# Reading a nanobody interface, substitution by substitution

The target is an RNA polymerase sigma-70 region 2 domain-containing protein from a Pseudonocardiales bacterium.

Target sequence: MDEPHVFGPRPLAGFLSTMCGDGADDLLVAAGRGDMVAFADFYDRTVHAVYGLLRGVLGEAGGADQAAQRVYLTLWRTAPWFDPAGVSACSVLLLAARRELVKPLRAILAK

Starting nanobody sequence: QVQLVESVGGLVQPGDSLRLSCAASGPGFSVYSMAWFRQVPGKEREFVSHINPLLFAHYADSVEGRFTISRDSAKRTVYLQMNTLAPEDTAAYYCAAVIMLGGIRNRAFEIVSWGQGTLVTVSS

Modelled complex:
């Protein structure tokens, strides 16, 4: 577990597997049925890695806290449509995090 | 890192109530779970309660029903309302920012930072 996978061009699949572990799919399915306790557990299991990623890209000065909040609001809102047969909960979570990281980059480039 | 400062504790009588607060500054307050621990001299720190940003709280058996943890995002503050205090609740109380460790059914966490601690004394 000491090998750093988070930074650089390492495969994201390995990062995703480390980030969520077992049971994340079941928790997100339950959240989609309105189970707030399951969603809180999903949050607790995953936020360390998601926040680390957001902090690593956006820096310490800001944006990462609110970006993390938006990621999880998106997951809660869309959980009723989550289907683990098609895509893992971790993949959905990473896609939401990537959307938050792209927003600041597009704003900078649009100047 | 998030920095934490607890309110002044106090000396109270058995059956009294006391509310502790913990003010947070720096990044991460809205993302980390916040917790209270306590330490009786000569013993290790023990878990009291935690609350995640979704406002789900958990309590040690010894305090459940008597203590309530809450958080206020606007004030960046965590509270511990301690009701029906008994001499056994006498301890130094510490606020902490914690990360829940994923992938288990879990009660594991890692401490991000500690407050300085505040003494609560319930006379016998």
């Amino acid at each position: 577990m000491d090998e750093p996978h988070v930074f650089g061009p390492r495969p994201l699949a390995g990062f995703l597997s480390t980030m969520c572990g077992d049971g994340a799919d079941d928790l997100l399915v339950a959240a989609g049925r309105g189970d707030m306790v399951a969603f809180a557990d999903f949050y607790d299991r995953t936020v360390h890695a998601v926040y680390g990623l957001l902090r690593g890209v956006l820096g310490e000065a800001g944006g990462a806290d609110q970006a993390a909040q938006r990621v999880y609001l998106t997951l809660w809102r869309t959980a009723p449509w989550f289907d683990p047969a098609g895509v893992s909960a971790c993949s959905v979570l990473l896609l939401a995090a990537r959307r938050e990281l792209v927003k600041p980059l597009r704003a900078i480039l649009a100047k | 890192q998030v920095q934490l400062v607890e309110s002044v504790g106090g000396l109270v009588q058995p059956g009294d109530s006391l509310r502790l607060s913990c003010a947070a500054s720096g990044p991460g307050f809205s993302v980390y779970s916040m917790a209270w621990f306590r330490q009786v001299p000569g013993k290790e720190r023990e878990f009291v309660s935690h609350i995640n940003p979704l406002l789900f709280a958990h309590y040690a058996d010894s305090v459940e029903g008597r203590f309530t943890i809450s958080r206020d995002s606007a004030k960046r503050t965590v509270y511990l309302q301690m009701n029906t205090l008994a001499p056994e609740d006498t301890a130094a109380y510490y606020c902490a920012a914690v990360i829940m460790l994923g992938g288990i059914r879990n009660r594991a966490f890692e401490i991000v930072s500690w407050g300085q601690g505040t003494l609560v004394t319930v006379s016998s």

The site is helical. It offers nonpolar residues (Met36, Val37, Phe39, Ala40), ring-bearing residues (Tyr43, His48, Tyr51) and acids (Asp41, Asp44, Asp65). The binder meets it with its three loops, CDR1, CDR2 and CDR3.

All structures and binding effects here, however plausible, are computed rather than measured. Numbering is sequential along each chain, without an antibody scheme. Substitutions are always in the binder, and their partners are marked as target residues. Each variant is built on the running best, initially the starting design.

## 1. S30Y + L54P

Ser30 in CDR1 grazes target Tyr43, Asp65 and Gln69, while Leu54 in CDR2 packs against target Phe39, Ala40 and Tyr43. The S30Y + L54P variant is a drop, predicted to bind far worse. It has no reliable pose. Proline may remove useful nonpolar contact and strain the loop, though Tyr30 could also be responsible.

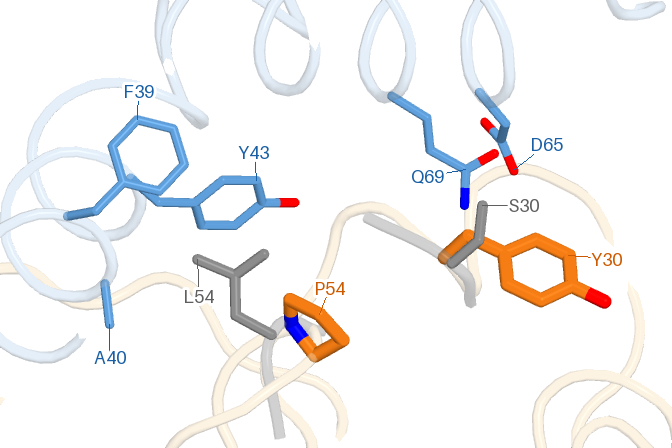
L54P and S30Y laid onto the earlier pose near target Phe39, Ala40, Tyr43 and Asp65, with old side chains gray, new ones orange and target residues blue. Dashes in these pictures mark polar contacts in a single prediction; the text follows the consensus of the predictions, so the two can differ.

## 2. V31I + Y32D + I99R + I104P

Val31 packs against target Tyr51 and Asp65, and its backbone hydrogen-bonds to target Tyr43. Tyr32 rests on target Tyr51, Ile99 on target His48, and Ile104 has no steady partner. Predicted binding deteriorates versus the running best. The pose is uncertain, but putting charges at two packing positions is a plausible cause.

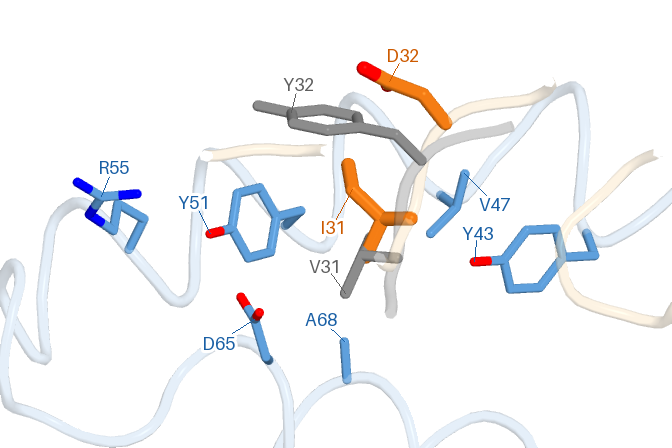
V31I and Y32D near target Tyr43, Tyr51, Arg55 and Asp65.

## 3. S30D + V31I + I104N + A108R

Ser30 and Val31 again sit by target Tyr43 and Asp65, while Ile104 and Ala108 in CDR3 make no lasting contact. For this variant, predicted binding is higher, and it becomes the running best.

Ile31 keeps the backbone hydrogen bond and adds packing against target Ala68. Asp30 brushes target Tyr43 and Gln69, Asn104 brushes target Asp41, and Arg108 stays free. Fuller packing or a polar neighbour for that acid may help, but neither is isolated.

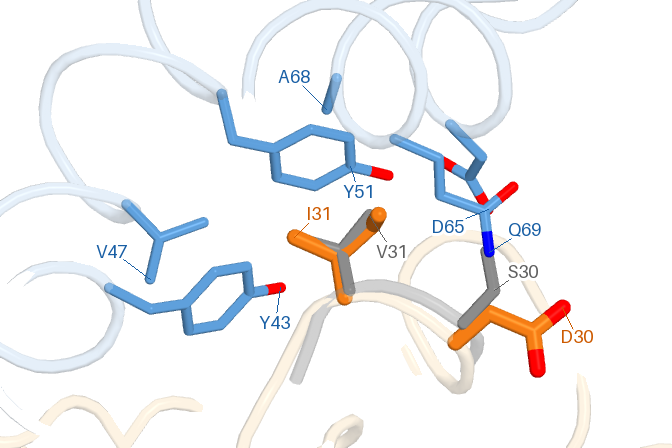
V31I and S30D near target Tyr43, Tyr51, Asp65, Ala68 and Gln69.

## 4. I31L + F56M

Ile31 lies against target Tyr51, Asp65 and Ala68, and Phe56 in CDR2 covers target Met36, Val37 and Ala40. The binder bearing I31L + F56M is predicted to underperform the running best by a wide margin. No dependable pose emerges. Both replacements remain hydrophobic, so shape probably matters: leucine branches farther from the backbone, and methionine lacks a flat ring.

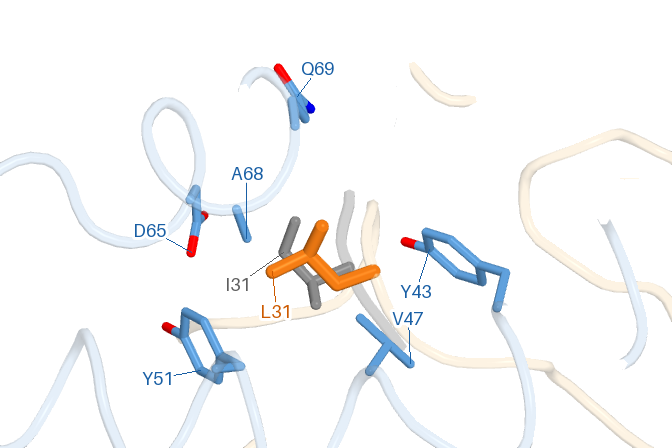
I31L near target Tyr43, Tyr51, Asp65 and Ala68.

## 5. I31W + G102Q

Ile31 fits among target Tyr43, Tyr51, Asp65 and Ala68, while Gly102 in CDR3 skims target Arg45. The I31W + G102Q variant is a drop, with much weaker predicted binding. Its placement is unresolved. Tryptophan may be too bulky here, although glutamine's effect cannot be separated out.

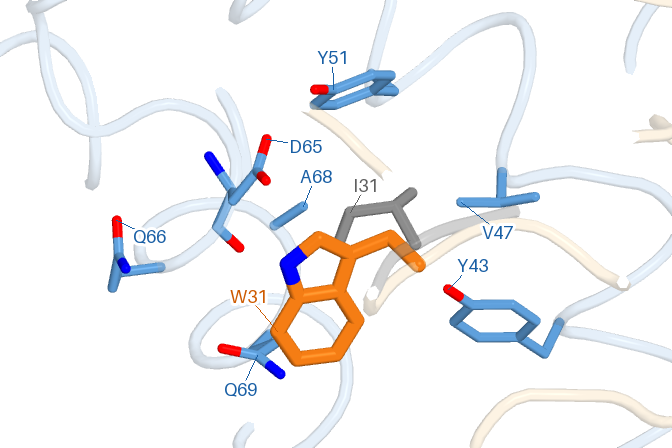
I31W laid onto the earlier pose near target Tyr43, Tyr51, Asp65 and Ala68.

## 6. Y32M + G103Y

Tyr32 packs against target Tyr51, and Gly103 lightly touches target Asp41 and Arg45. Predicted binding deteriorates sharply versus the running best. Without a trustworthy pose, two explanations remain open: lost aromatic contact at position 32, or crowding where glycine lets CDR3 approach the helix.

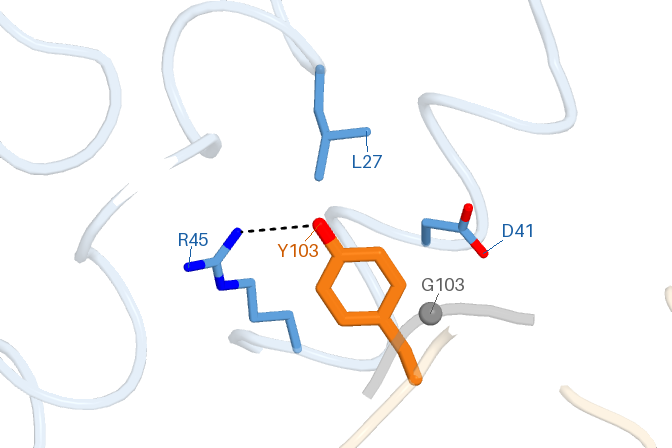
G103Y near target Leu27, Asp41 and Arg45.

## 7. G28S + D30S + N104I + N106G

The backbone of Gly28 in CDR1 hydrogen-bonds to target Tyr51 and Asp65. Asp30 and Asn104 touch the target only lightly, and Asn106 has no steady contact. For this variant, predicted binding is much lower, and no pose is convincing. Ser30 and Ile104 were both present in the starting interface, so suspicion falls more on the glycine changes. A side chain at position 28 could disturb those backbone bonds.

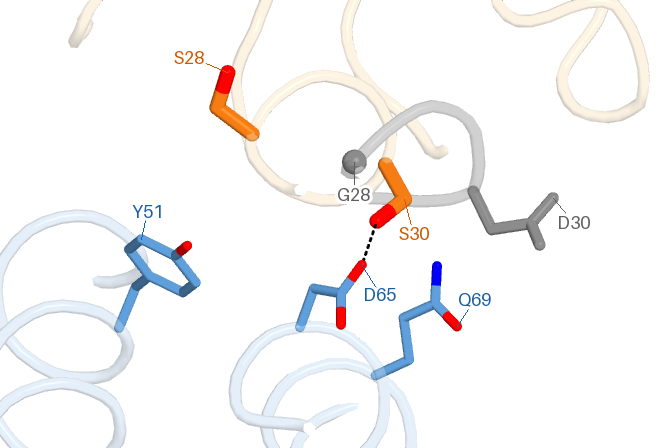
G28S and D30S near target Tyr51, Asp65 and Gln69.

## 8. Y32D + F56L

Tyr32 contacts target Tyr51, and Phe56 spans target Met36, Val37 and Ala40. The binder bearing Y32D + F56L is predicted to fall far short of the running best. The model cannot place it with confidence. Removing both rings probably costs packing in two loops at once.

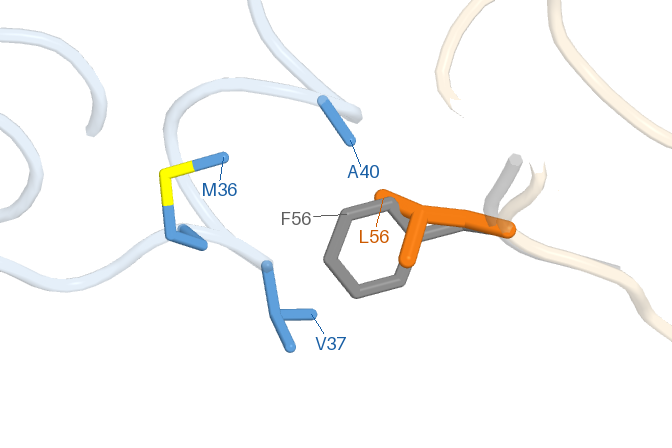
F56L laid onto the earlier pose near target Met36, Val37 and Ala40.

## 9. N52R + F56S

In CDR2, Asn52 hydrogen-bonds to target Asp44, near Phe56 on its nonpolar patch. The N52R + F56S variant is a drop, predicted to bind worse.

Arg52 forms a salt bridge with target Asp44 and packs against it and target Ala40. However, Ser56 holds no steady contact, the pose shifts, and Leu54 loses target Ala40. The new charge pair apparently cannot make up for the lost packing.

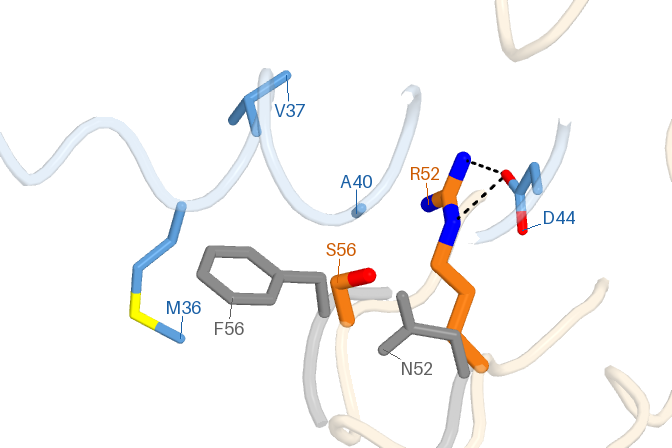
N52R and F56S near target Met36, Val37, Ala40 and Asp44.

## 10. S33P + N106S + I111V

Ser33 in CDR1 hydrogen-bonds to target Asp44, while Asn106 and Ile111 have no steady partners. Predicted binding improves greatly, making this the running best.

Pro33 gives up the hydrogen bond and only grazes target Asp44 and Val47, and Ser106 and Val111 remain out of contact. Elsewhere, Asn52 gains packing against target Asp44, and Asn104 against target Asp41. Proline may stiffen CDR1 in a useful shape, though the other substitutions could act indirectly.

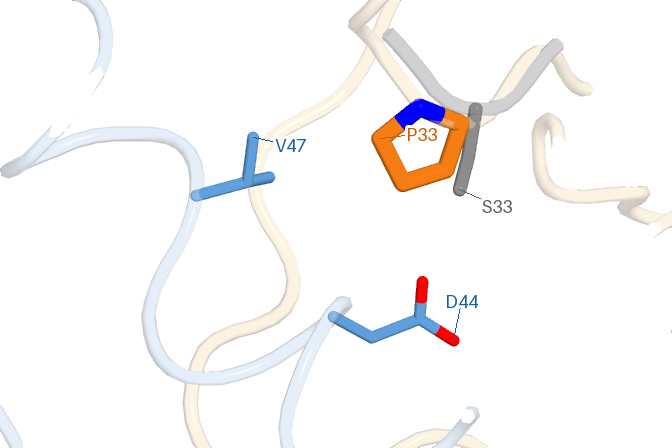
S33P near target Asp44 and Val47.

## 11. P27Q + G28M + L54W

Pro27 rests against target Arg55, the Gly28 backbone bonds to target Tyr51 and Asp65, and Leu54 contacts target Phe39, Ala40 and Tyr43. For this variant, predicted binding is much lower.

Gln27 hydrogen-bonds to target Tyr51 and packs against target Asp65, but Met28 has no steady contact. Trp54 trades target Ala40 for target Tyr72 and Leu73. Tyr32 gains contact with target His48 and Pro33 with target Asp44, while Asn104 loses a backbone bond to target Asp41. The new contacts seem poor compensation for the lost backbone bonds.

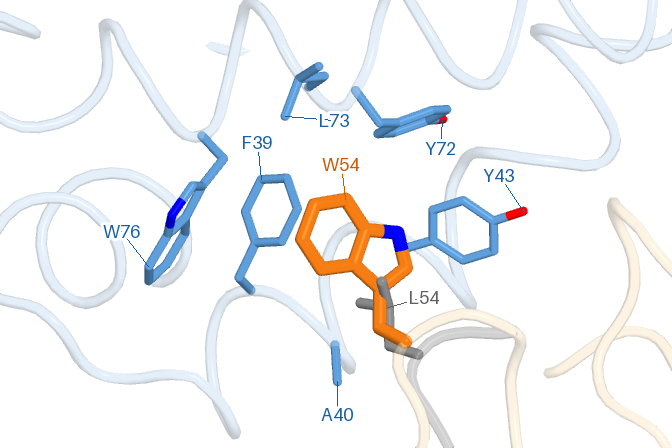
L54W near target Phe39, Ala40, Tyr43, Tyr72 and Leu73.

## 12. G28A + I31T + G102V + G103R

Gly28 and Ile31 hold CDR1 against target Tyr51 and Asp65, while Gly102 and Gly103 skim target Arg45. The binder bearing these substitutions is predicted to underperform the running best badly. With no reliable pose, the cause is unclear. Replacing three glycines restricts the loops, and threonine makes a packing position more polar.

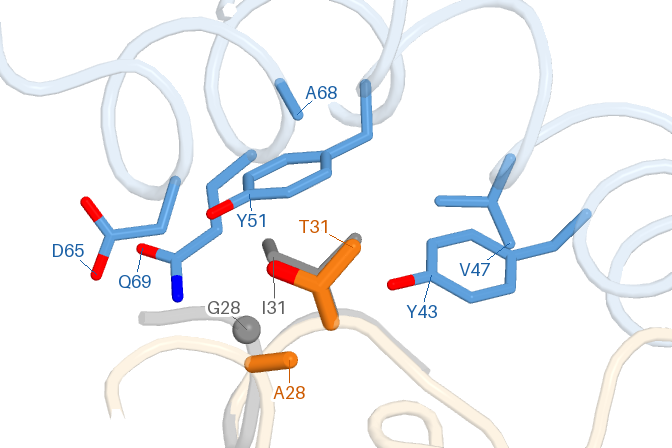
I31T and G28A near target Tyr43, Tyr51, Asp65 and Ala68.

## 13. I31V + G102K

Ile31 packs against target Tyr51, Asp65 and Ala68, and Gly102 lies at the edge of target Arg45. The I31V + G102K variant is a keeper, predicted to bind better, and becomes the running best.

Val31 retains isoleucine's contacts, so the extra carbon seems unnecessary. Lys102 only grazes target Arg45, but Asn104 gains a hydrogen bond to target Asp44. Lysine may adjust CDR3 or complement the nearby acids, though its effect is not isolated.

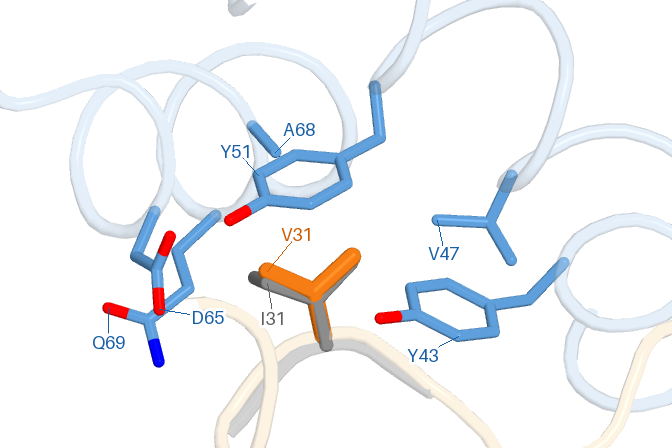
I31V near target Tyr43, Tyr51, Asp65 and Ala68.

## 14. V31I + L101F + N104P

Val31 reaches target Ala68, and Leu101 brushes target Met19 and Arg45. Asn104 packs against and hydrogen-bonds to target Asp41 and Asp44. Predicted binding deteriorates steeply versus the running best.

Pro104 keeps only packing against target Asp41, and Phe101 has no steady partner. Ile31 misses target Ala68, and Gly28 loses its bond to target Asp65. Proline is the likeliest culprit, since it has neither a backbone NH nor a polar side chain.

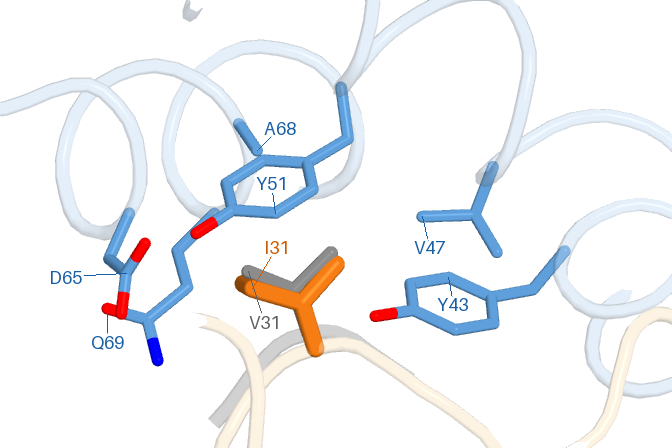
V31I near target Tyr43, Tyr51, Asp65 and Ala68.

## 15. D30S + V31I + K102G

Asp30 sits near the like-charged target Asp65, Val31 packs against that same acid, and Lys102 grazes target Arg45. For this variant, predicted binding is lower.

Ser30 removes the like-charge pairing, Ile31 keeps valine's contacts, and Gly102 brushes target Asp41 and Arg45. Asn104 loses its hydrogen bond to target Asp44. This mirrors variant 13, suggesting that Val31, Lys102 or both support that bond.

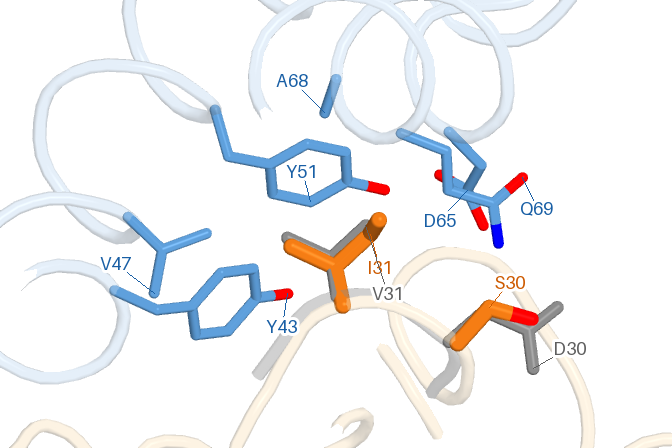
V31I and D30S near target Tyr43, Tyr51, Asp65 and Gln69.

## 16. N52Y + P53T + F56V

Asn52 hydrogen-bonds to target Asp44, Pro53 packs against target Tyr43, and Phe56 covers target Met36, Val37 and Ala40. The binder bearing these substitutions is predicted to perform far below the running best. No credible pose results, plausibly because CDR2 loses a compact polar contact, a rigid residue and a broad ring together.

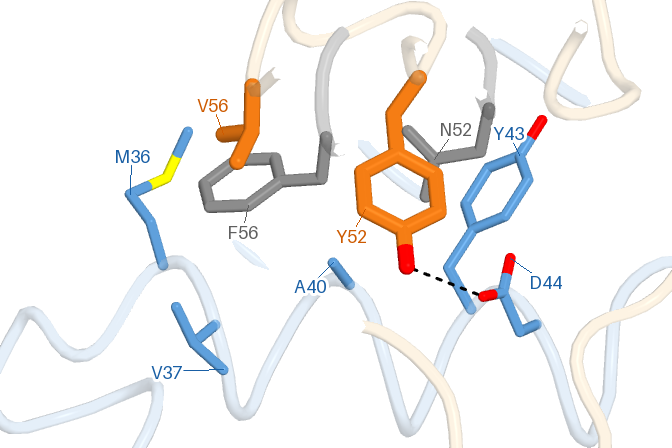
N52Y and F56V near target Met36, Val37, Ala40, Tyr43 and Asp44.

## What this target wants from a binder

The best design overall is variant 13, which carries S30D + S33P + G102K + I104N + N106S + A108R + I111V relative to the start. It is predicted to bind far better than the starting design, with a confidently modelled interface.

Final sequence: QVQLVESVGGLVQPGDSLRLSCAASGPGFDVYPMAWFRQVPGKEREFVSHINPLLFAHYADSVEGRFTISRDSAKRTVYLQMNTLAPEDTAAYYCAAVIMLKGNRSRRFEVVSWGQGTLVTVSS

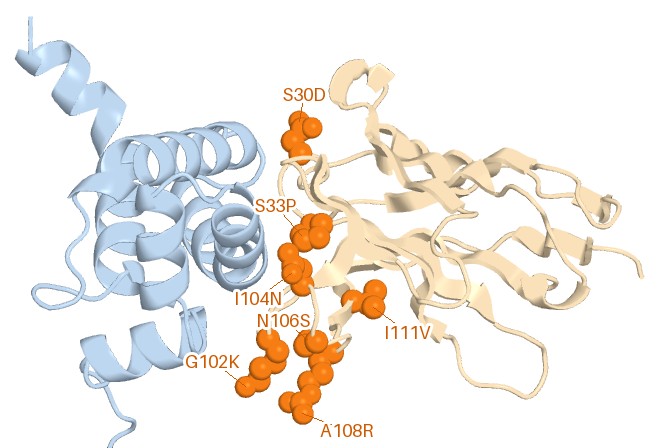
The whole final complex, with the target pale blue, the binder pale orange and side chains that differ from the start as orange spheres.

Because substitutions came in groups, these preferences are inferences. In CDR1, the predictions favor Gly28 for backbone bonds to target Tyr51 and Asp65, a β-branched hydrophobic residue (valine or isoleucine) at position 31, and aromatic Tyr32 against target Tyr51. Pro33 accompanies the largest predicted gain.

In CDR2, they favor Asn52 as a compact partner for target Asp44, with Pro53, Leu54 and the ring of Phe56 covering the surface from target Met36 to Tyr43. In CDR3, they favor polar Asn104 beside target Asp41 and Asp44, while Ile99 and Met100 supply packing against target His48 and Asp44.

The predictions argue against adding side chains at positions 28 or 103, placing tryptophan at 31 or proline at 104, and removing the rings at 32 or 56. They also disfavor buying a salt bridge at the expense of established packing.